# Changing a minibinder against a DUF5659 domain-containing protein

The target is a DUF5659 domain-containing protein from Spirochaetia.

Target sequence: MEERVITTDLYEGAYYLCRGAQLANVAGKKWNGKIACELTFSSPQMAELQISFFKGEALVNLLTFRRMFGQVHALTYKEKRRCQNILKNGGSL

Starting binder: GEEVTAKDYKVLMEALEKMPPDLLEFLLSQAPKTQKRVIKFLAKFIMLLMNGNDEEVDKEADEFIASLPENDYDLKSKAYGMMMFIDDFLN

Computed backbone of the complex, before any changes:
Amino acid sequence: MEERVITTDLYEGAYYLCRGAQLANVAGKKWNGKIACELTFSSPQMAELQISFFKGEALVNLLTFRRMFGQVHALTYKEKRRCQNILKNGGSL
Amino acid sequence: GEEVTAKDYKVLMEALEKMPPDLLEFLLSQAPKTQKRVIKFLAKFIMLLMNGNDEEVDKEADEFIASLPENDYDLKSKAYGMMMFIDDFLN
Repeated sequence: MEERVITTDLYEGAYYLCRGAQLANVAGKKWNGKIACELTFSSPQMAELQISFFKGEALVNLLTFRRMFGQVHALTYKEKRRCQNILKNGGSL
Repeated sequence: GEEVTAKDYKVLMEALEKMPPDLLEFLLSQAPKTQKRVIKFLAKFIMLLMNGNDEEVDKEADEFIASLPENDYDLKSKAYGMMMFIDDFLN
């Protein structure tokens, strides 16, 4: 059974990728006049992964984490560009 | 109209003055050659954003990232961070 977690935290997202979760969605939302990118992760273990992250029990390979953080950052940048182009053209998110 | 001018560098200097300290510290920690490459790109990125040519912005950003060492994940990540900041700064 798949579980889902939504976060805007790139470190949390990179951790989930390190643990084999799938990035199911990246969606920019307007929040307090800015664009916040919501990252949705899916795995049978998402609740367990989230708990381990916030309890400080998240162990990862450093090089893998750096690579995953870069990937999440790239996806966040691209989604932000998409959203800003929509808003620039008078659209709504 | 696709050449970077002194105006674009002036805007970049204003952006750097307001850039989050962690991004600026990272840039300043890089070798002088890398600093020059990033600065030159960011000036062009600003020019393209101000011209409103979104397709060229995205193409140039992808090309710049692809030009960086494949395994330098920190440089790539910080480059994305700087681009995101500048995009916010101009909008």

All structures and binding effects described here are computed predictions, not laboratory measurements.

## Across from target Arg81 and Lys78

Step 1 is D87N. Binder Asp87, on helix 5, forms a salt bridge with target Arg81. For D87N, the model expects binding to fall. Asn87 hydrogen-bonds to target Arg81 and Gln84, and binder Gly52 gains a backbone hydrogen bond to target Lys88. These neutral contacts apparently cannot replace the charge pair.

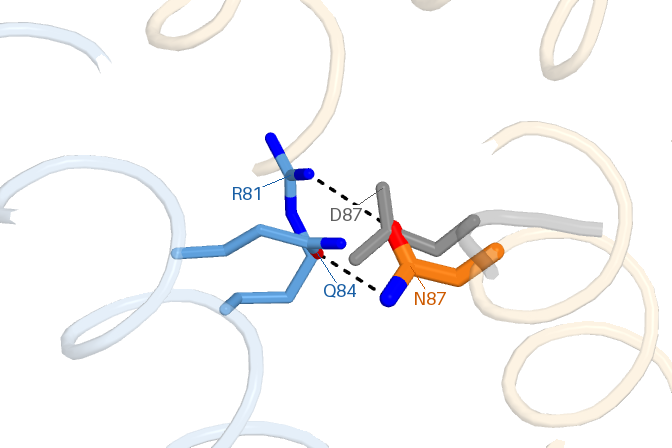
D87N with target Arg81 and Gln84, showing the old side chain in gray, the new one in orange and target residues in blue. The close-ups each come from a single predicted structure, whose polar contacts are dashed; some don't hold up in repeat predictions, and the text doesn't count them.

Step 2, D62L, replaces a helix 4 aspartate that pairs with target Lys78. Here's what D62L does to this binder: it sharply lowers predicted affinity. The model finds no reliable bound arrangement. Leucine cannot balance the lysine's charge, which may be part of the cost.

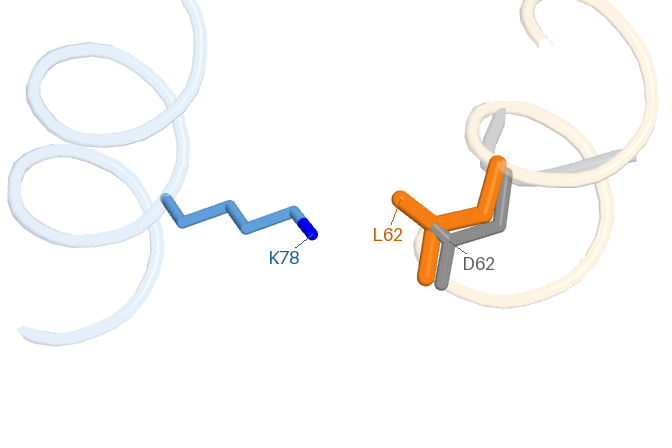
D62L laid onto the earlier design's pose, with target Lys78.

## Target Tyr77 and the surrounding face

Step 3 combines E63K and M84I. Binder Glu63, on helix 4, has no lasting target contact, while Met84, on helix 5, rests against target Thr76 and Tyr77. In this variant, the predicted bond with the target is stronger than in the starting design, so it becomes the running best.

Lys63 also makes no lasting contact, and Ile84 packs against target Tyr77 and Lys80. The stiffer, branched isoleucine may fit this surface better, but neither change is tested alone, so neither can take the credit.

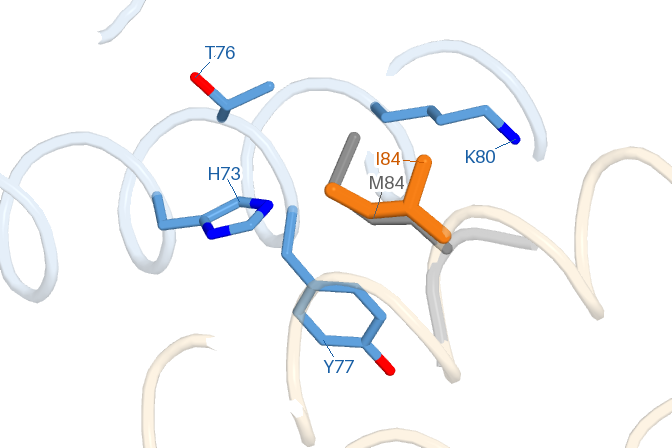
M84I with target His73, Thr76, Tyr77 and Lys80.

Step 4 is A79V, at a helix 5 position with no consistent target contact. The variant is predicted to bind about as strongly as the running best and is not kept. Val79 stays off the interface too, which probably explains the tolerance, although the salt bridge from binder Asp88 to target Lys80 disappears.

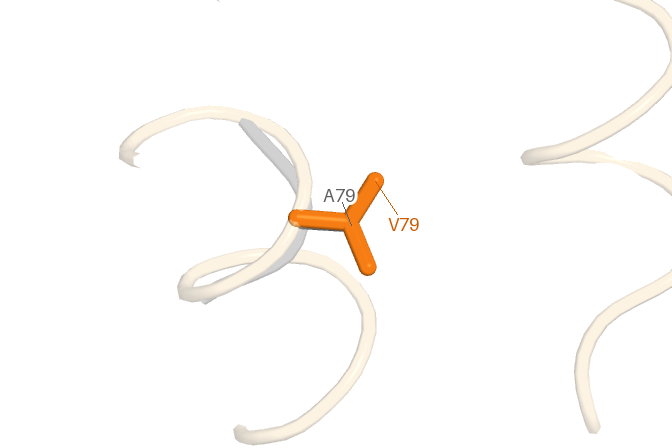
A79V, with no target residue close enough to draw.

Step 5 pairs Y73D with S77T, both on helix 5. Binder Tyr73 lies against target Leu63, Arg66 and Arg67. Binder Ser77 touches target Phe69 and hydrogen-bonds to His73. Honestly, this mutant looks like a big step backward in predicted binding. No convincing complex emerges. Removing a ring and adding a branch could each disturb the fit, and this step cannot separate them.

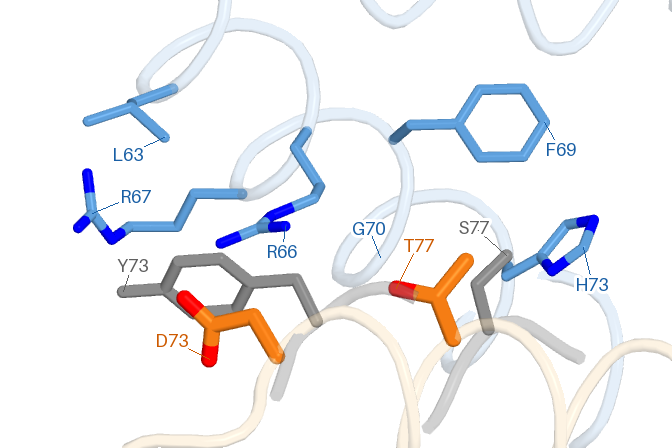
Y73D and S77T with target Leu63, Arg66, Arg67, Phe69, Gly70 and His73.

Step 6 is A61V. In the running best, binder Ala61 on helix 4 sits against target Tyr77. For A61V, the model expects binding to weaken. Valine touches the same ring, so the contacts alone don't explain it. The space may be tight, and valine also suits a helix less well than alanine.

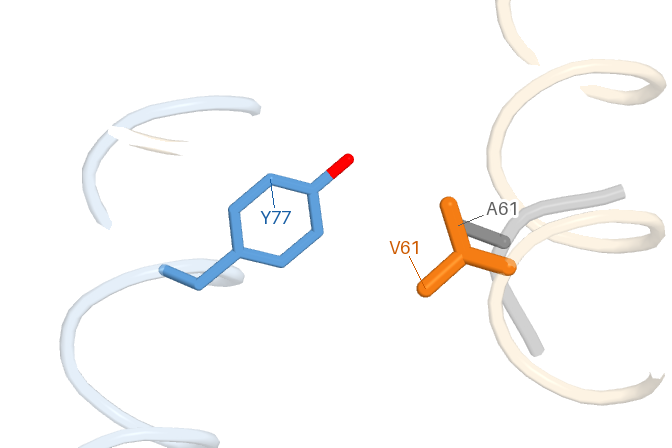
A61V with target Tyr77.

Step 7, I84A, shortens the binder side chain that packs against target Tyr77 and Lys80. Here's what I84A does: it lowers predicted affinity. Ala84 only grazes those residues, and binder Ala61 loses its own contact with Tyr77. Nonpolar bulk at 84 seems to help seat both helices around the ring.

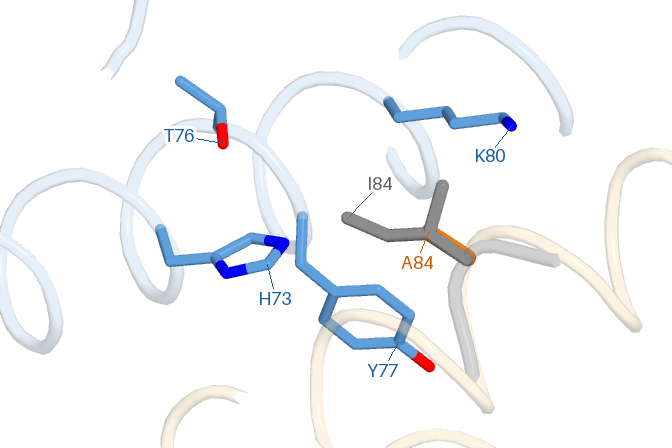
I84A with target His73, Thr76, Tyr77 and Lys80.

Step 8 makes D54L and A61G on helix 4. Binder Asp54 forms salt bridges with target Arg81 and Lys88 and touches Asn85, while Ala61 meets target Tyr77. In this variant, the predicted bond with the target is far weaker than in the running best. The model cannot place the binder with confidence. Leucine removes a charge, and glycine removes a methyl group and may loosen the helix, so either could be responsible.

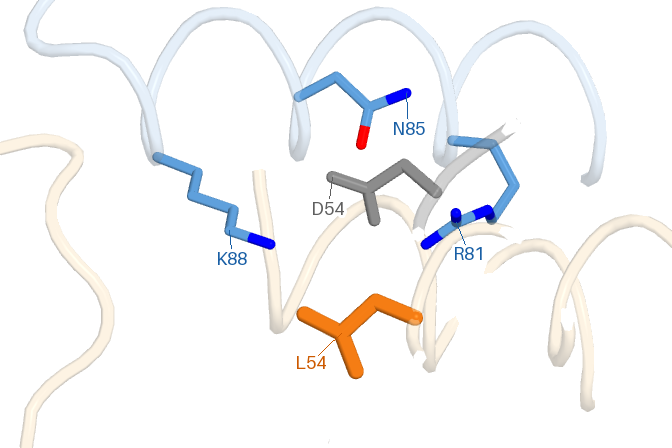
D54L laid onto the earlier design's pose, with target Arg81, Asn85 and Lys88.

## Along binder helix 5

Step 9 is Y73T, replacing the binder ring that covers target Leu63, Arg66 and Arg67. This variant is expected to bind far less strongly than the running best. Thr73 hardly reaches the arginines, and a contact gained between binder Asn91 and target Gln84 does not compensate. Arginine offers a flat head and a long carbon stem, which a broad ring probably covers much better than threonine can.

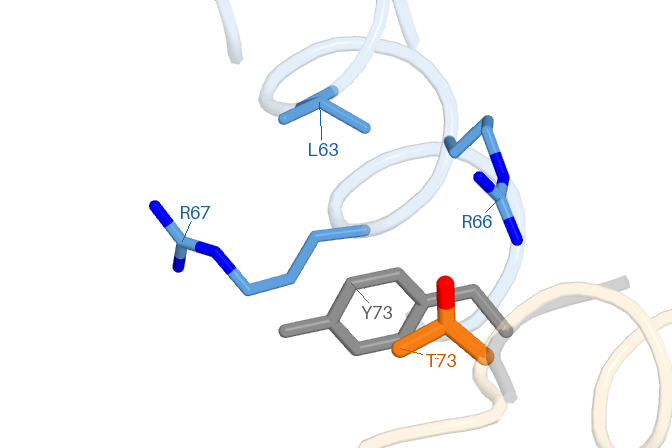
Y73T with target Leu63, Arg66 and Arg67.

Step 10 is N91D. Binder Asn91, the last residue of the chain, only brushes target Gln84. Honestly, the N91D mutant looks like a step backward in the prediction. Asp91 brushes Gln84 in the same way, so the contacts leave the result unexplained.

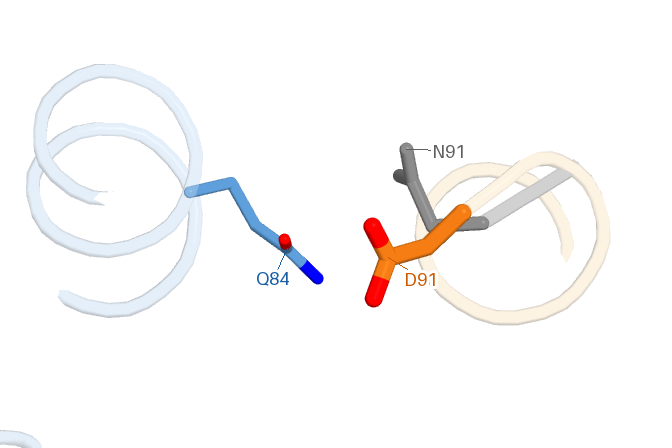
N91D with target Gln84.

Step 11 combines Y80I and G81L. Binder Tyr80 packs against target His73, Ala74 and Tyr77, and binder Gly81 lightly touches His73. For this pair, the model expects binding to fall steeply. It produces no trustworthy pose. Isoleucine could leave a gap where the ring was, and leucine could crowd His73, but their effects cannot be told apart.

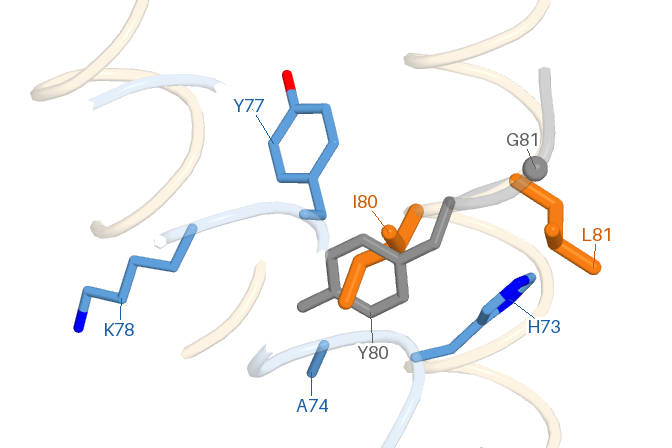
Y80I and G81L with target His73, Ala74, Tyr77 and Lys78.

Step 12 is D74N. Binder Asp74 lies against target Arg66 and forms a salt bridge with it. Here's what D74N does: it reduces modelled affinity. Asn74 keeps only a faint contact with the arginine. Since the two side chains are nearly the same shape, the missing charge is the likely cause, as at position 87.

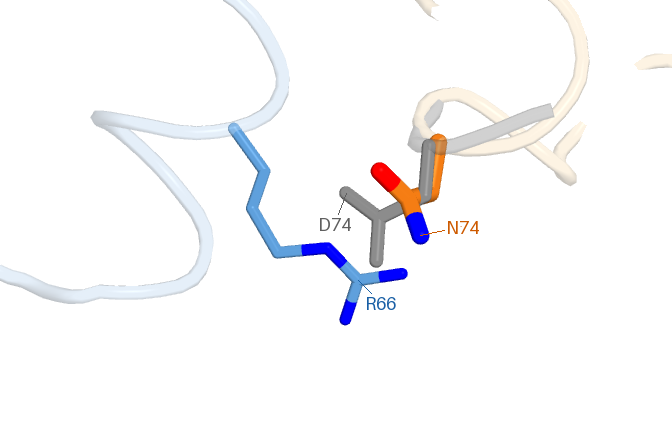
D74N with target Arg66.

## Beside target Phe69

Step 13 is S77A. Binder Ser77 touches target Phe69 and hydrogen-bonds to His73, including a bond involving the backbone. In the S77A variant, the predicted bond with the target is stronger than in the running best, and the change is carried forward.

Ala77 keeps the Phe69 contact but not the hydrogen bonds. Elsewhere, binder Ile84 gains packing against target Thr76, Asp88 a backbone hydrogen bond to target Lys34, and Asn91 packing against target Gln84. A small, nonpolar, helix-friendly residue may let helix 5 settle more closely. A hydroxyl pays to shed its water, so its hydrogen bonds are not always a net gain.

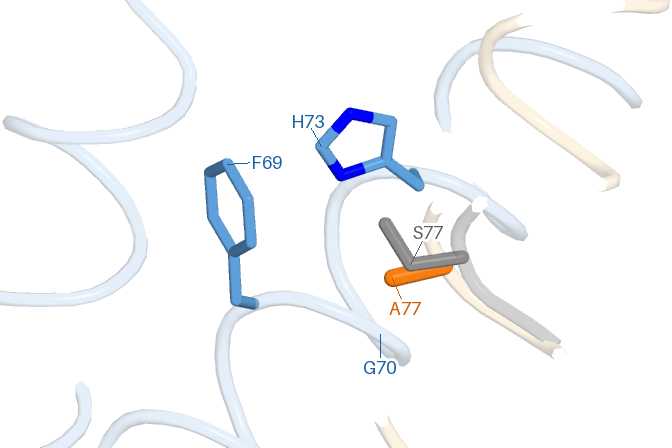
S77A with target Phe69, Gly70 and His73.

Step 14, A77T, changes that same binder alanine, now resting on target Phe69. The variant is predicted to bind much less strongly than the running best, and no dependable pose is found. Serine is accommodated here, so threonine's extra branch is a likelier problem than its hydroxyl. This spot appears to have very little room.

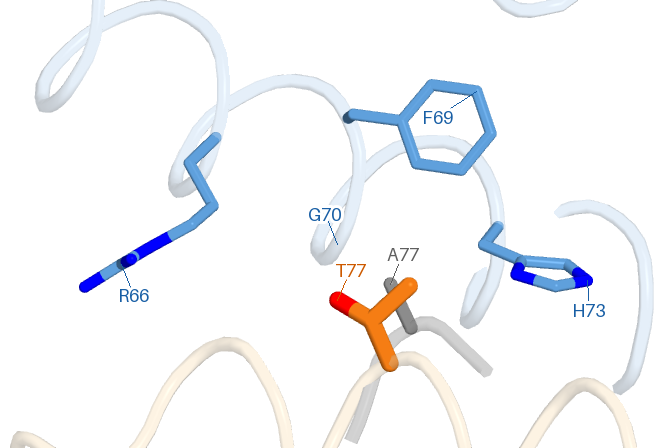
A77T with target Arg66, Phe69, Gly70 and His73.

## The rim and beyond

Step 15 is N53Q. Binder Asn53, in the loop before helix 4, makes glancing contact with target Lys88. Honestly, the N53Q mutant looks like an improvement in predicted binding, and it becomes the running best. Gln53 has no persistent target contact, so the contacts do not account for the gain. An effect on the loop next to binder Asp54 is one possibility.

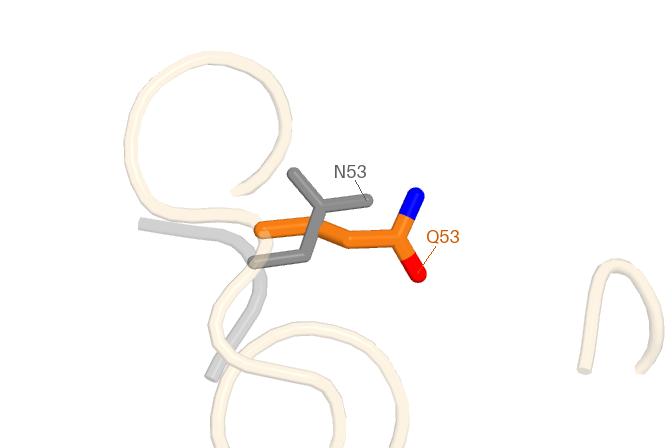
N53Q, with no target residue close enough to draw.

Step 16 is Y73Q, again replacing the binder ring that lies across target Leu63, Arg66 and Arg67. For Y73Q, the model expects binding to drop a long way. Gln73 holds no steady contact with the target. Neither short threonine nor longer glutamine stands in for tyrosine, which suggests that the broad aromatic surface is what matters.

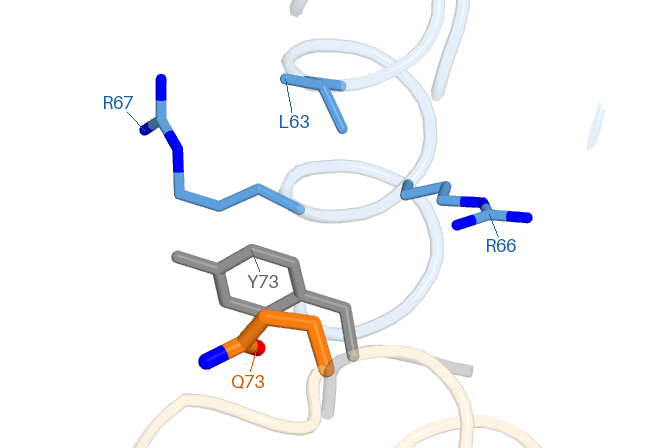
Y73Q with target Leu63, Arg66 and Arg67.

Step 17 combines A6P on binder helix 1 with E25K on helix 2. Neither original residue has a lasting target contact. Here's what the pair does: it leaves predicted affinity about the same, and the running best stays. The new residues also keep clear of the target, and proline is probably tolerated because it sits near the beginning of the chain.

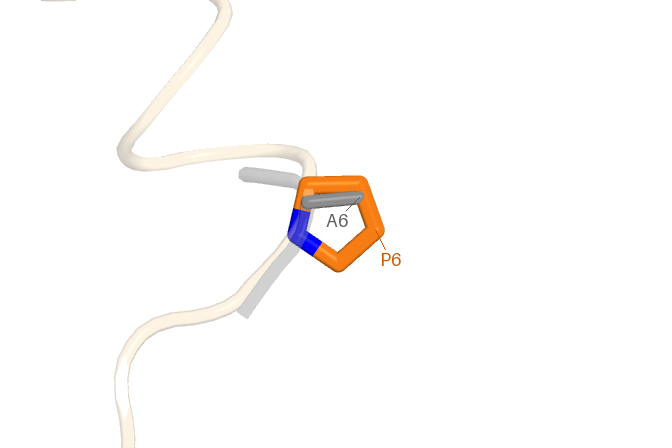
A6P, with no target residue close enough to draw.

## The whole interface

The best design overall comes from step 15 and carries N53Q, E63K, S77A and M84I. Its predicted binding is far better than the starting design's, and the interface is modelled with confidence.

Final binder: GEEVTAKDYKVLMEALEKMPPDLLEFLLSQAPKTQKRVIKFLAKFIMLLMNGQDEEVDKEADKFIASLPENDYDLKAKAYGMMIFIDDFLN

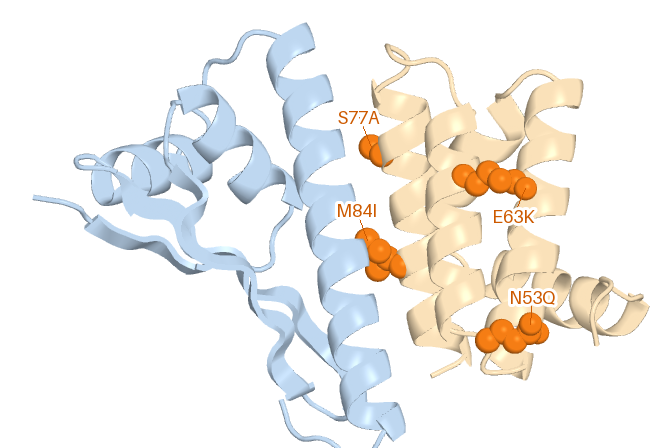
The final complex, with the target in pale blue, the binder in pale orange and side chains that differ from the start as orange spheres.

The predictions favor acidic binder residues facing this target's basic side chains. Asp74 pairs with target Arg66 and Asp87 with target Arg81, and swapping either for asparagine costs predicted affinity. Binder Asp54 and Asp58 also engage Arg81, with Asp54 reaching target Lys88 and Asp88 meeting target Lys80, though these are not tested individually. Aspartate is favored over leucine at binder position 62, even though its salt bridge is absent from the final model.

The predictions also favor closely fitted packing. Binder position 73 calls for tyrosine over target Leu63, Arg66 and Arg67, and position 77 for alanine against target Phe69. Target Tyr77 is surrounded by binder Phe45, Ala61, Tyr80, Met83 and Ile84, with a small side chain preferred at 61 and a substantial nonpolar one at 84. Binder Tyr80 and Gly81 are safest left alone, although they are only changed together.

On these predictions, avoid neutralizing the paired aspartates, trading Tyr73 for a smaller polar residue, branching at binder positions 61 or 77, or trimming Ile84 to alanine. Extra negative charge is not automatically useful either: at the binder's tail, the model prefers Asn91 to aspartate.